Researcher: A tryptophan sits in a loop amid the strands of this site, on a glycoside hydrolase family 95-like protein from Akkermansia.

The target sequence, possibly one domain of the protein, is: MQDGFQVILLAPALADGWKKGSATGLRTRGGLKVDLSWQNGRVQATATATRPGKFRFMHQGRKKDLSMNKGETARLDFPPLSH

The starting minibinder, of 94 residues, is: SDDDYFEEIEIGFDEDGTLFVLYHYVYDDDDTSVYWATYKDGDTIYVIIDIYLDGKKYRVNLKLTPLDDPNKYKLVDIDDPDDVAYLEFERYDD

Computed backbone of the complex, before any changes:
Amino acid sequence: MQDGFQVILLAPALADGWKKGSATGLRTRGGLKVDLSWQNGRVQATATATRPGKFRFMHQGRKKDLSMNKGETARLDFPPLSH
Amino acid sequence: SDDDYFEEIEIGFDEDGTLFVLYHYVYDDDDTSVYWATYKDGDTIYVIIDIYLDGKKYRVNLKLTPLDDPNKYKLVDIDDPDDVAYLEFERYDD
Repeated sequence: MQDGFQVILLAPALADGWKKGSATGLRTRGGLKVDLSWQNGRVQATATATRPGKFRFMHQGRKKDLSMNKGETARLDFPPLSH
Repeated sequence: SDDDYFEEIEIGFDEDGTLFVLYHYVYDDDDTSVYWATYKDGDTIYVIIDIYLDGKKYRVNLKLTPLDDPNKYKLVDIDDPDDVAYLEFERYDD
């Protein structure tokens, strides 16, 4: 965390009555553009680095750490917790 | 310090349709306090986020404008209006 990682919490705070949603063009101060979607407890995201960096993507306690070059795109998929 | 922070982004609607968007800046601890409020002016929703970090207060001002589709919104940082995101939500009918 303190060693240059930007931590990105992929936790769309949805009310129980919503079945899906998406957000396109979210920006972080660390130079990441994030598009995310969620449905039925599944979160999927595409992240594009506008400059090199280290990123920690998190959802429901699960994490993925990536070192990304400028222009690199990563896909993230957090399936629903089975229990 | 700015060297040792991380950024969290949370976006959603509650069951009453109240929007919240949260930006967190923390020094790798959980002591940061974040408070937020929304208000409407016509169809536009304003989101004010106060972040208390290291004895200082930061404010983020966001504007949500509905698009042609009632489930879609344009999100703008009022202090950086070229930085634009688009949101789409679908509610369960039951």

How do they meet?

Modeller: Binder strands 1 and 8 pair with the target's backbone, and binder F13, F89, R91 and Y92 gather around that tryptophan, target W18. These structures and all effects on binding are computed, so treat them as plausible estimates rather than measurements. Each mutant is compared with the parent, the best design so far, and mutations always refer to the binder.

Researcher: Is F20M worth synthesizing if my goal is tighter binding?

Modeller: Probably not; predicted binding is about the same. In strand 2, the phenylalanine rests against target A13, while methionine finds no lasting partner, suggesting that this contact is dispensable. The parent stays.

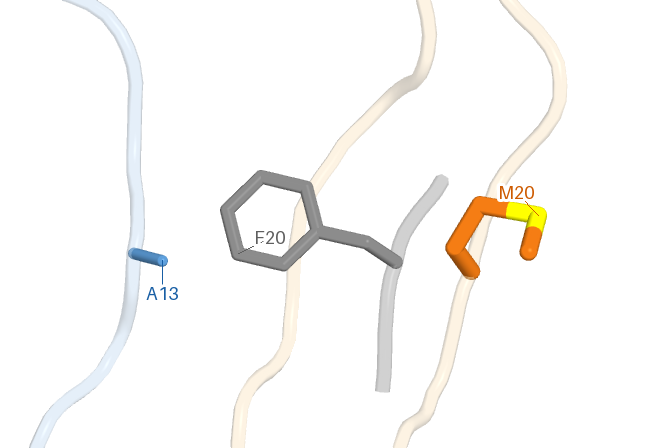
F20M beside target A13, with the old side chain gray, the new one orange and target residues blue. Here and below, any dashes link polar atoms that lie close in one sampled model; only those that persist from model to model count as bonds in the text.

Researcher: Briefly, E8R+F89I and binding?

Modeller: No appreciable predicted effect, so neither is kept. Position 8 in strand 1 meets target L9 with either charge. In strand 8, isoleucine loses the phenylalanine's contact with target L14 but retains target W18 and W38, which may be enough hydrophobic cover.

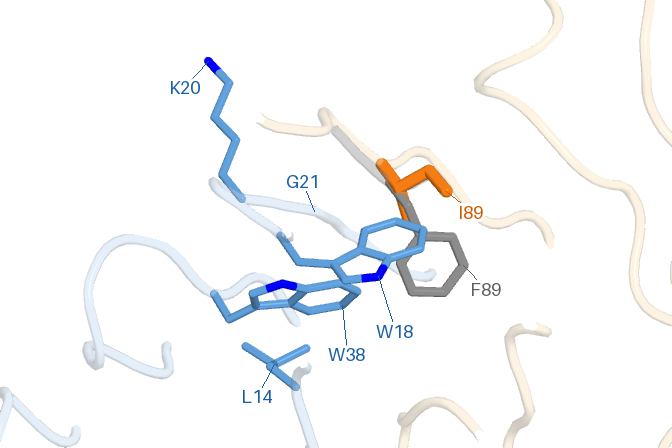
F89I with target L14, W18 and W38.

Researcher: Rate E10M+F13M as positive, negative or null for affinity.

Modeller: Strongly positive, the predictions say, and this becomes the parent. Both lie in strand 1. Binder M10 settles against target A11, which glutamate only grazes. Binder M13 keeps the contact with target W18 and adds backbone hydrogen bonds to target A13 and A15. A flexible side chain may let the strands pair further, though this mutant cannot apportion the credit.

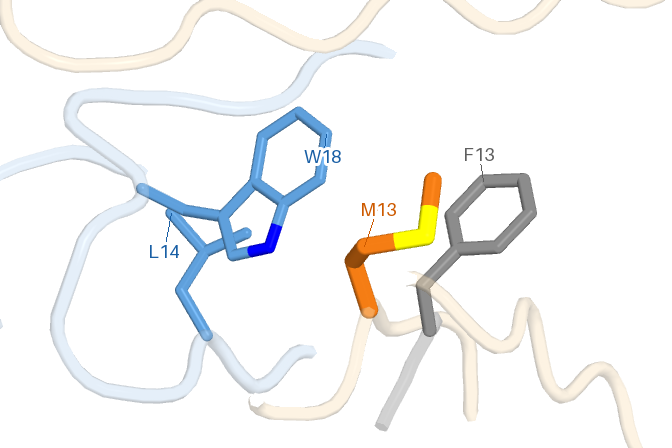
F13M with target L14 and W18.

Researcher: Would D83N be worth making for tighter binding?

Modeller: Yes, it is predicted to bind better and is carried forward. Both side chains lie against target R27 from strand 8, so the local contact doesn't explain the gain. Binder I9 newly reaches target I8, L10 and L26, perhaps reflecting better seating of strand 1.

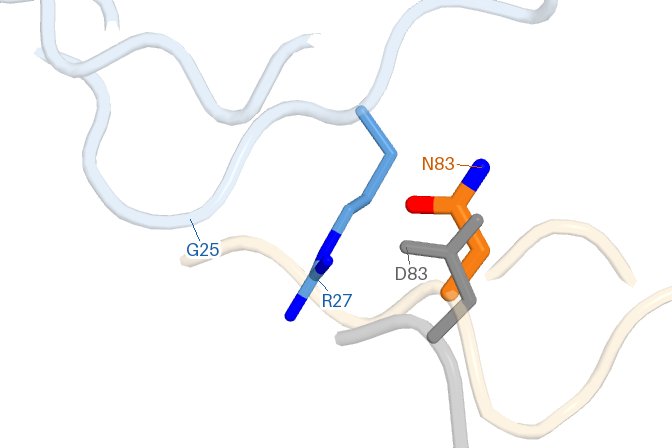
D83N with target G25 and R27.

Researcher: What does F6I+R91L do to binding?

Modeller: It impairs predicted binding greatly, and the parent stays. Binder F6 in strand 1 covers target V7 and L9, whereas isoleucine holds neither. In strand 8, leucine keeps arginine's contact with target W18 and adds target G17, but the binder shifts position. Either mutation could be responsible.

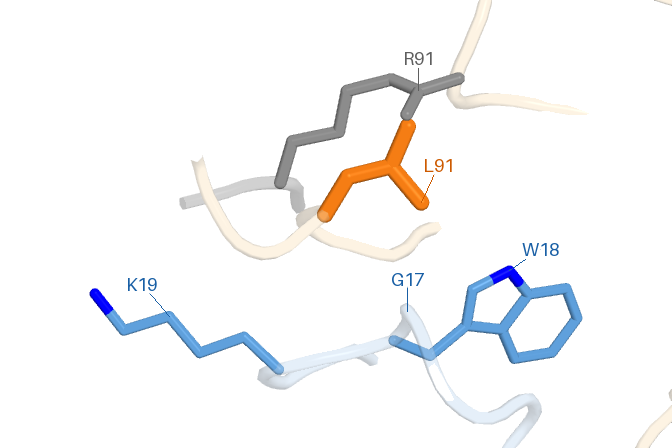
R91L with target G17, W18 and K19.

Researcher: How would you rate F6M+D77L for affinity?

Modeller: Strongly negative, as modelled, so both are dropped. Methionine retains target V7 but loses target L9. In strand 7, leucine gives up the aspartate's faint contact with target R29. Losing the ring, the acid near an arginine, or both may be the cost.

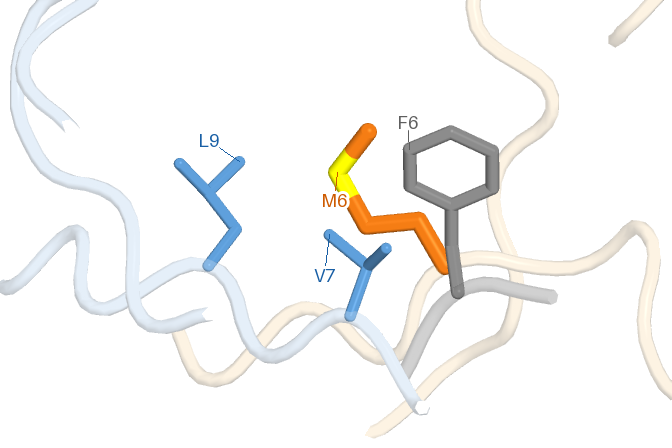
F6M with target V7 and L9.

Researcher: Is I11Y worth synthesizing?

Modeller: No, it is expected to bind far worse. From strand 1, binder I11 nestles against target L26 and W38 and shares a backbone hydrogen bond with target A13. With tyrosine, the binder cannot be placed reliably. The larger, polar-tipped ring plausibly doesn't fit this hydrophobic spot.

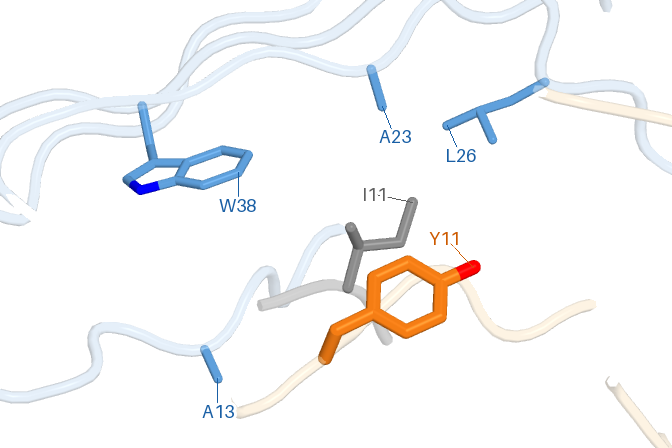
I11Y with target A13, L26 and W38.

Researcher: In brief, L87N and binding?

Modeller: Predicted binding is severely impaired. Binder L87 in strand 8 covers the methyl group of target A23, and the mutant has no trustworthy bound arrangement. An amide is presumably costly to bury there without hydrogen-bond partners. Leucine stays.

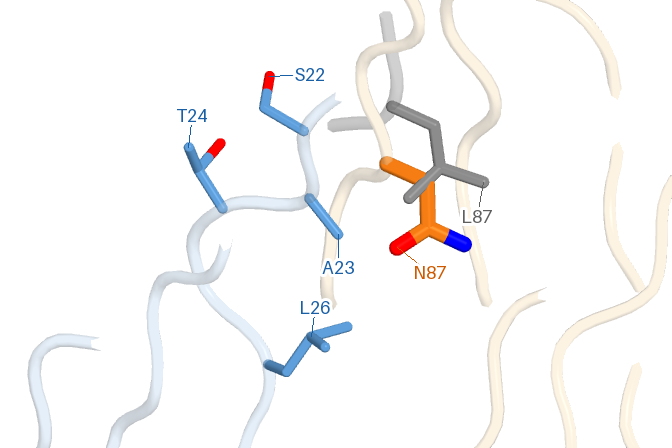
L87N with target S22, A23, T24 and L26.

Researcher: Is E7M positive, negative or null?

Modeller: Negative for predicted affinity, by a wide margin. Binder E7 in strand 1 lies along target T28 and R29 and hydrogen-bonds to the latter's backbone. Methionine preserves the strand pairing and the target T28 contact but lets go of target R29, probably because it cannot replace the carboxylate as an acceptor.

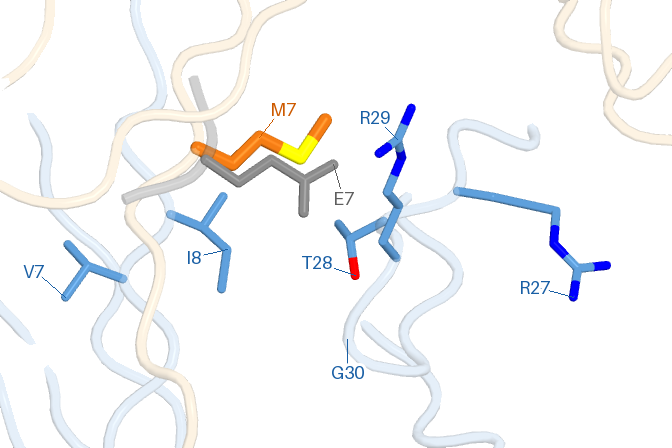
E7M with target V7, T28 and R29.

Researcher: Should I make Y92D for tighter binding?

Modeller: No, computed binding is much weaker. In the loop after strand 8, the tyrosine spans target G17, W18 and K19 and hydrogen-bonds to target N40. Aspartate gains a bond to the backbone of target K19 but loses target W18 and N40, suggesting that the ring's breadth and reach matter.

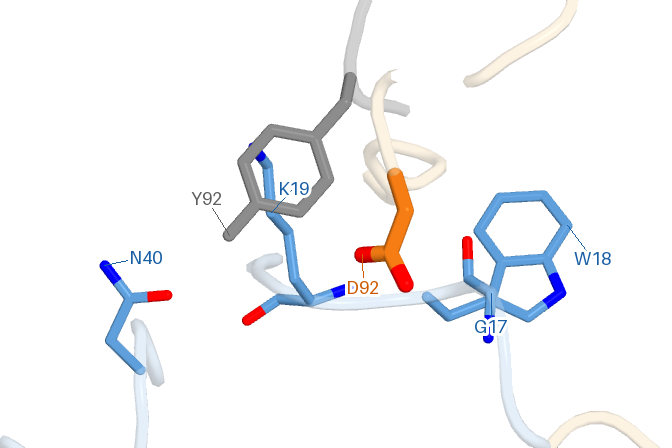
Y92D with target G17, W18, K19 and N40.

Researcher: And the effect of A85L on binding?

Modeller: A large predicted loss. The strand 8 alanine sits against target G25 and L26, and leucine also reaches target A23 and T24. Yet binder H24 loses target R29, and binder I9 loses target L10. The extra bulk may wedge other parts of the interface apart.

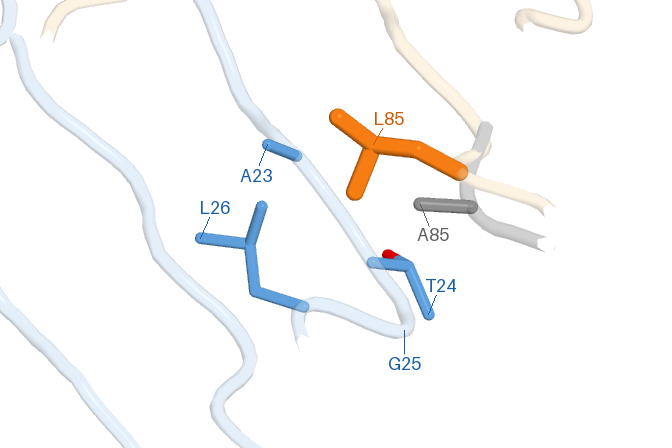
A85L with target A23, T24, G25 and L26.

Researcher: How does Y23M rate for affinity?

Modeller: Strongly negative in the prediction. This loop tyrosine contacts target L26 and R27 and hydrogen-bonds to the arginine's backbone. Methionine keeps only target L26, and binder I9 slips off target I8 and L10. The site seems to suit a ring carrying a hydrogen-bond donor.

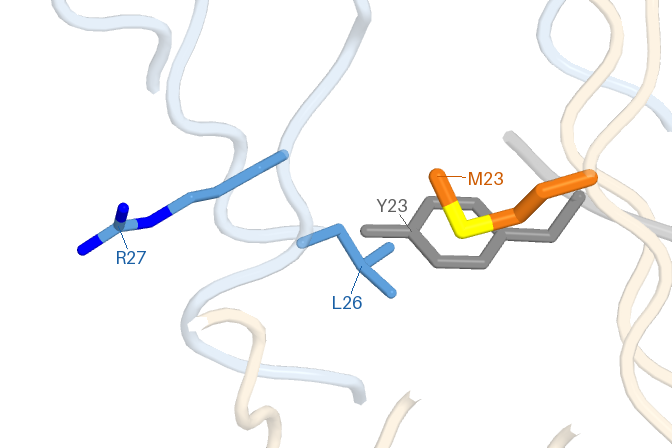
Y23M with target L26 and R27.

Researcher: Is G17S+R91G a good candidate for synthesis?

Modeller: No, it is modelled to bind far worse. Serine in strand 2 loses the glycine's marginal contact with target W18. Removing the side chain of binder R91 takes packing away from that same tryptophan, and the binder moves. Glycine may also loosen strand 8, but the mutations' effects cannot be separated.

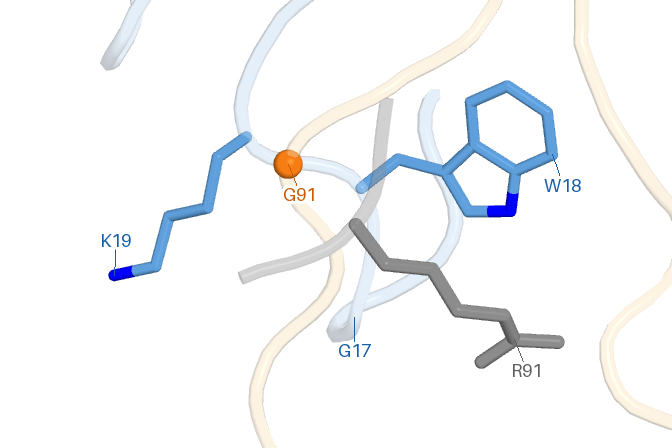
R91G with target G17, W18 and K19.

Researcher: Briefly, G12S+A85L?

Modeller: It sharply impairs predicted binding. Position 12 in strand 1 only brushes target A13 either way. Leucine again spreads across target A23 to L26, while binder I9 loses target I8 and L10. Since A85L alone fares badly, it could account for the loss, and serine offers no rescue.

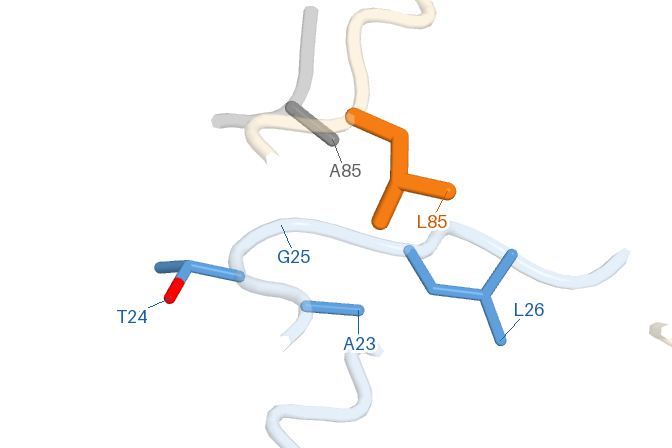
A85L in the G12S+A85L mutant, with target A23 to L26.

Researcher: Rate I11Y+N83E for affinity.

Modeller: Strongly negative, as computed, so the parent stays. Tyrosine keeps none of the isoleucine's hold on target A13, L26 and W38, the binder shifts, and strand 1 loses its backbone bond to target L9. Glutamate still meets target R27. I11Y is the likelier cause, given its effect alone.

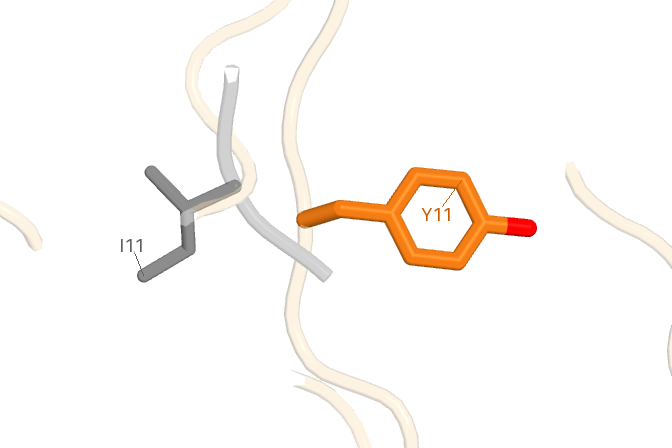
I11Y with the old binder laid onto the new pose and no target residue near enough to draw.

Researcher: Is D3V worth making if I want tighter binding?

Modeller: Yes, predicted binding improves, and this becomes the parent. In the binder's N-terminal loop, aspartate only skims target M1 to G4, whereas valine lies against target V7. Binder D2 gains a backbone bond with target F5, and binder D4 bonds to the backbone of target G4. The hydrophobic contact may anchor this end.

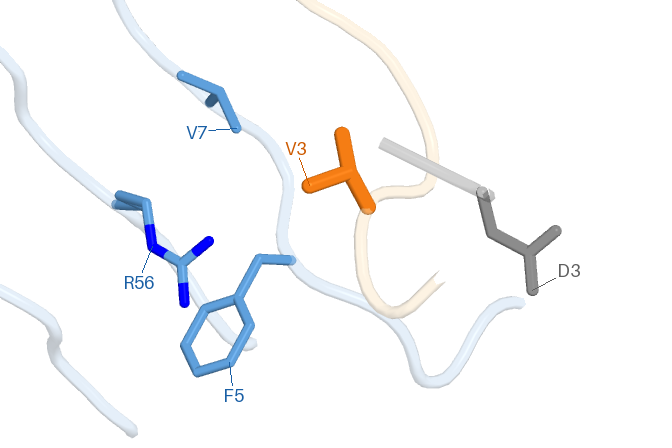
D3V with target F5, V7 and R56, the old binder laid onto the new pose.

Researcher: What does I9W do to binding?

Modeller: It impairs it, by prediction, and is not kept. The strand 1 isoleucine fits among target I8, L10 and L26, of which tryptophan retains only the last. Strand pairing survives, and the indole bonds to the backbone of target R27, but binder Y23 loses its own bond there. The large ring may displace that neighbour.

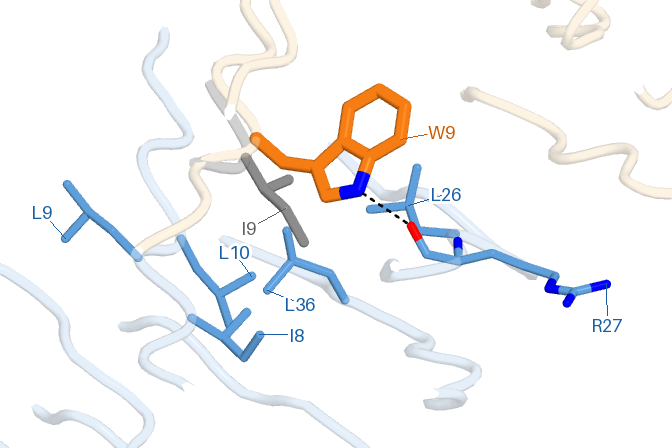
I9W with target I8, L10, L26 and R27.

Researcher: Positive, negative or null for M13F?

Modeller: Strongly negative for predicted affinity, so methionine stays. Restoring phenylalanine keeps the contact with target W18 but removes the backbone bonds to target A13 and A15. This isolates position 13 and supports the idea that methionine permits longer strand pairing.

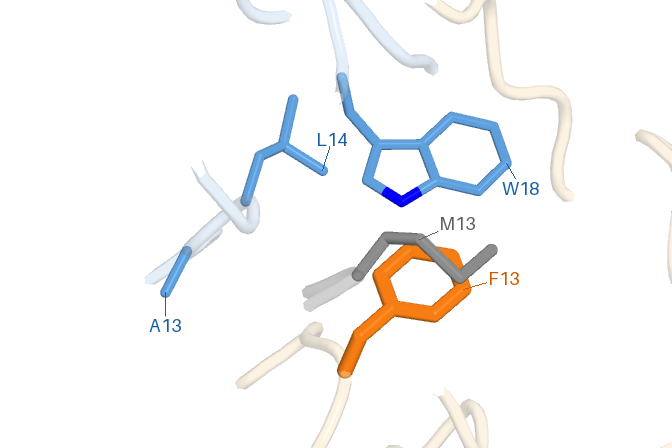
M13F with target A13, L14 and W18.

Researcher: Which design comes out best overall?

Modeller: D3V+E10M+F13M+D83N, predicted to bind far better than the start, with a confidently modelled interface.

Its sequence is: SDVDYFEEIMIGMDEDGTLFVLYHYVYDDDDTSVYWATYKDGDTIYVIIDIYLDGKKYRVNLKLTPLDDPNKYKLVDIDDPDNVAYLEFERYDD

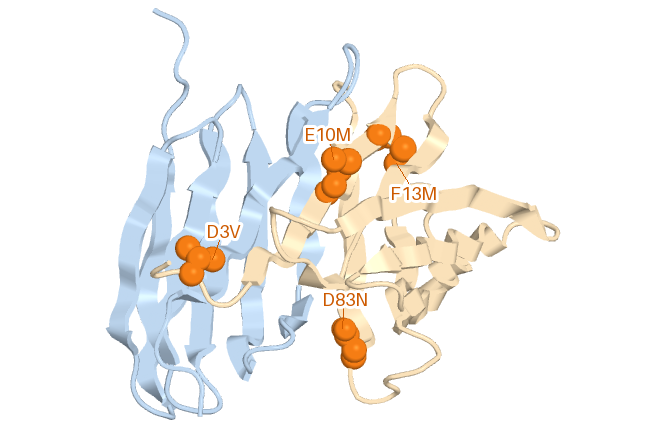
The whole final complex, with the target pale blue, the binder pale orange and side chains that differ from the start as orange spheres.

Researcher: What does this target want from a binder?

Modeller: The predictions favor extended backbone pairing through binder strands 1 and 8, backed by hydrophobic side chains of fitting size. That means binder V3 against target V7, binder I9 and I11 around target L26, binder L87 over target A23, and a flexible M13 on the binder beside target W18. Binder M10 covers target A11, though its own contribution is unresolved.

Around target R27 and R29, they favor polar groups on the binder: the E7 carboxylate, the Y23 hydroxyl and a neutral amide at 83. Binder Y92 is best kept against target W18. Binder F6 and R91 look worth preserving, but that evidence comes only from double mutants, while positions 8, 20 and 89 appear to tolerate the changes tried.

The predictions discourage large rings at binder positions 9, 11 and 13, added bulk at 85, and small polar replacements at 87 and 92. Extra local contact seems a poor trade when it disturbs the pairing and packing elsewhere.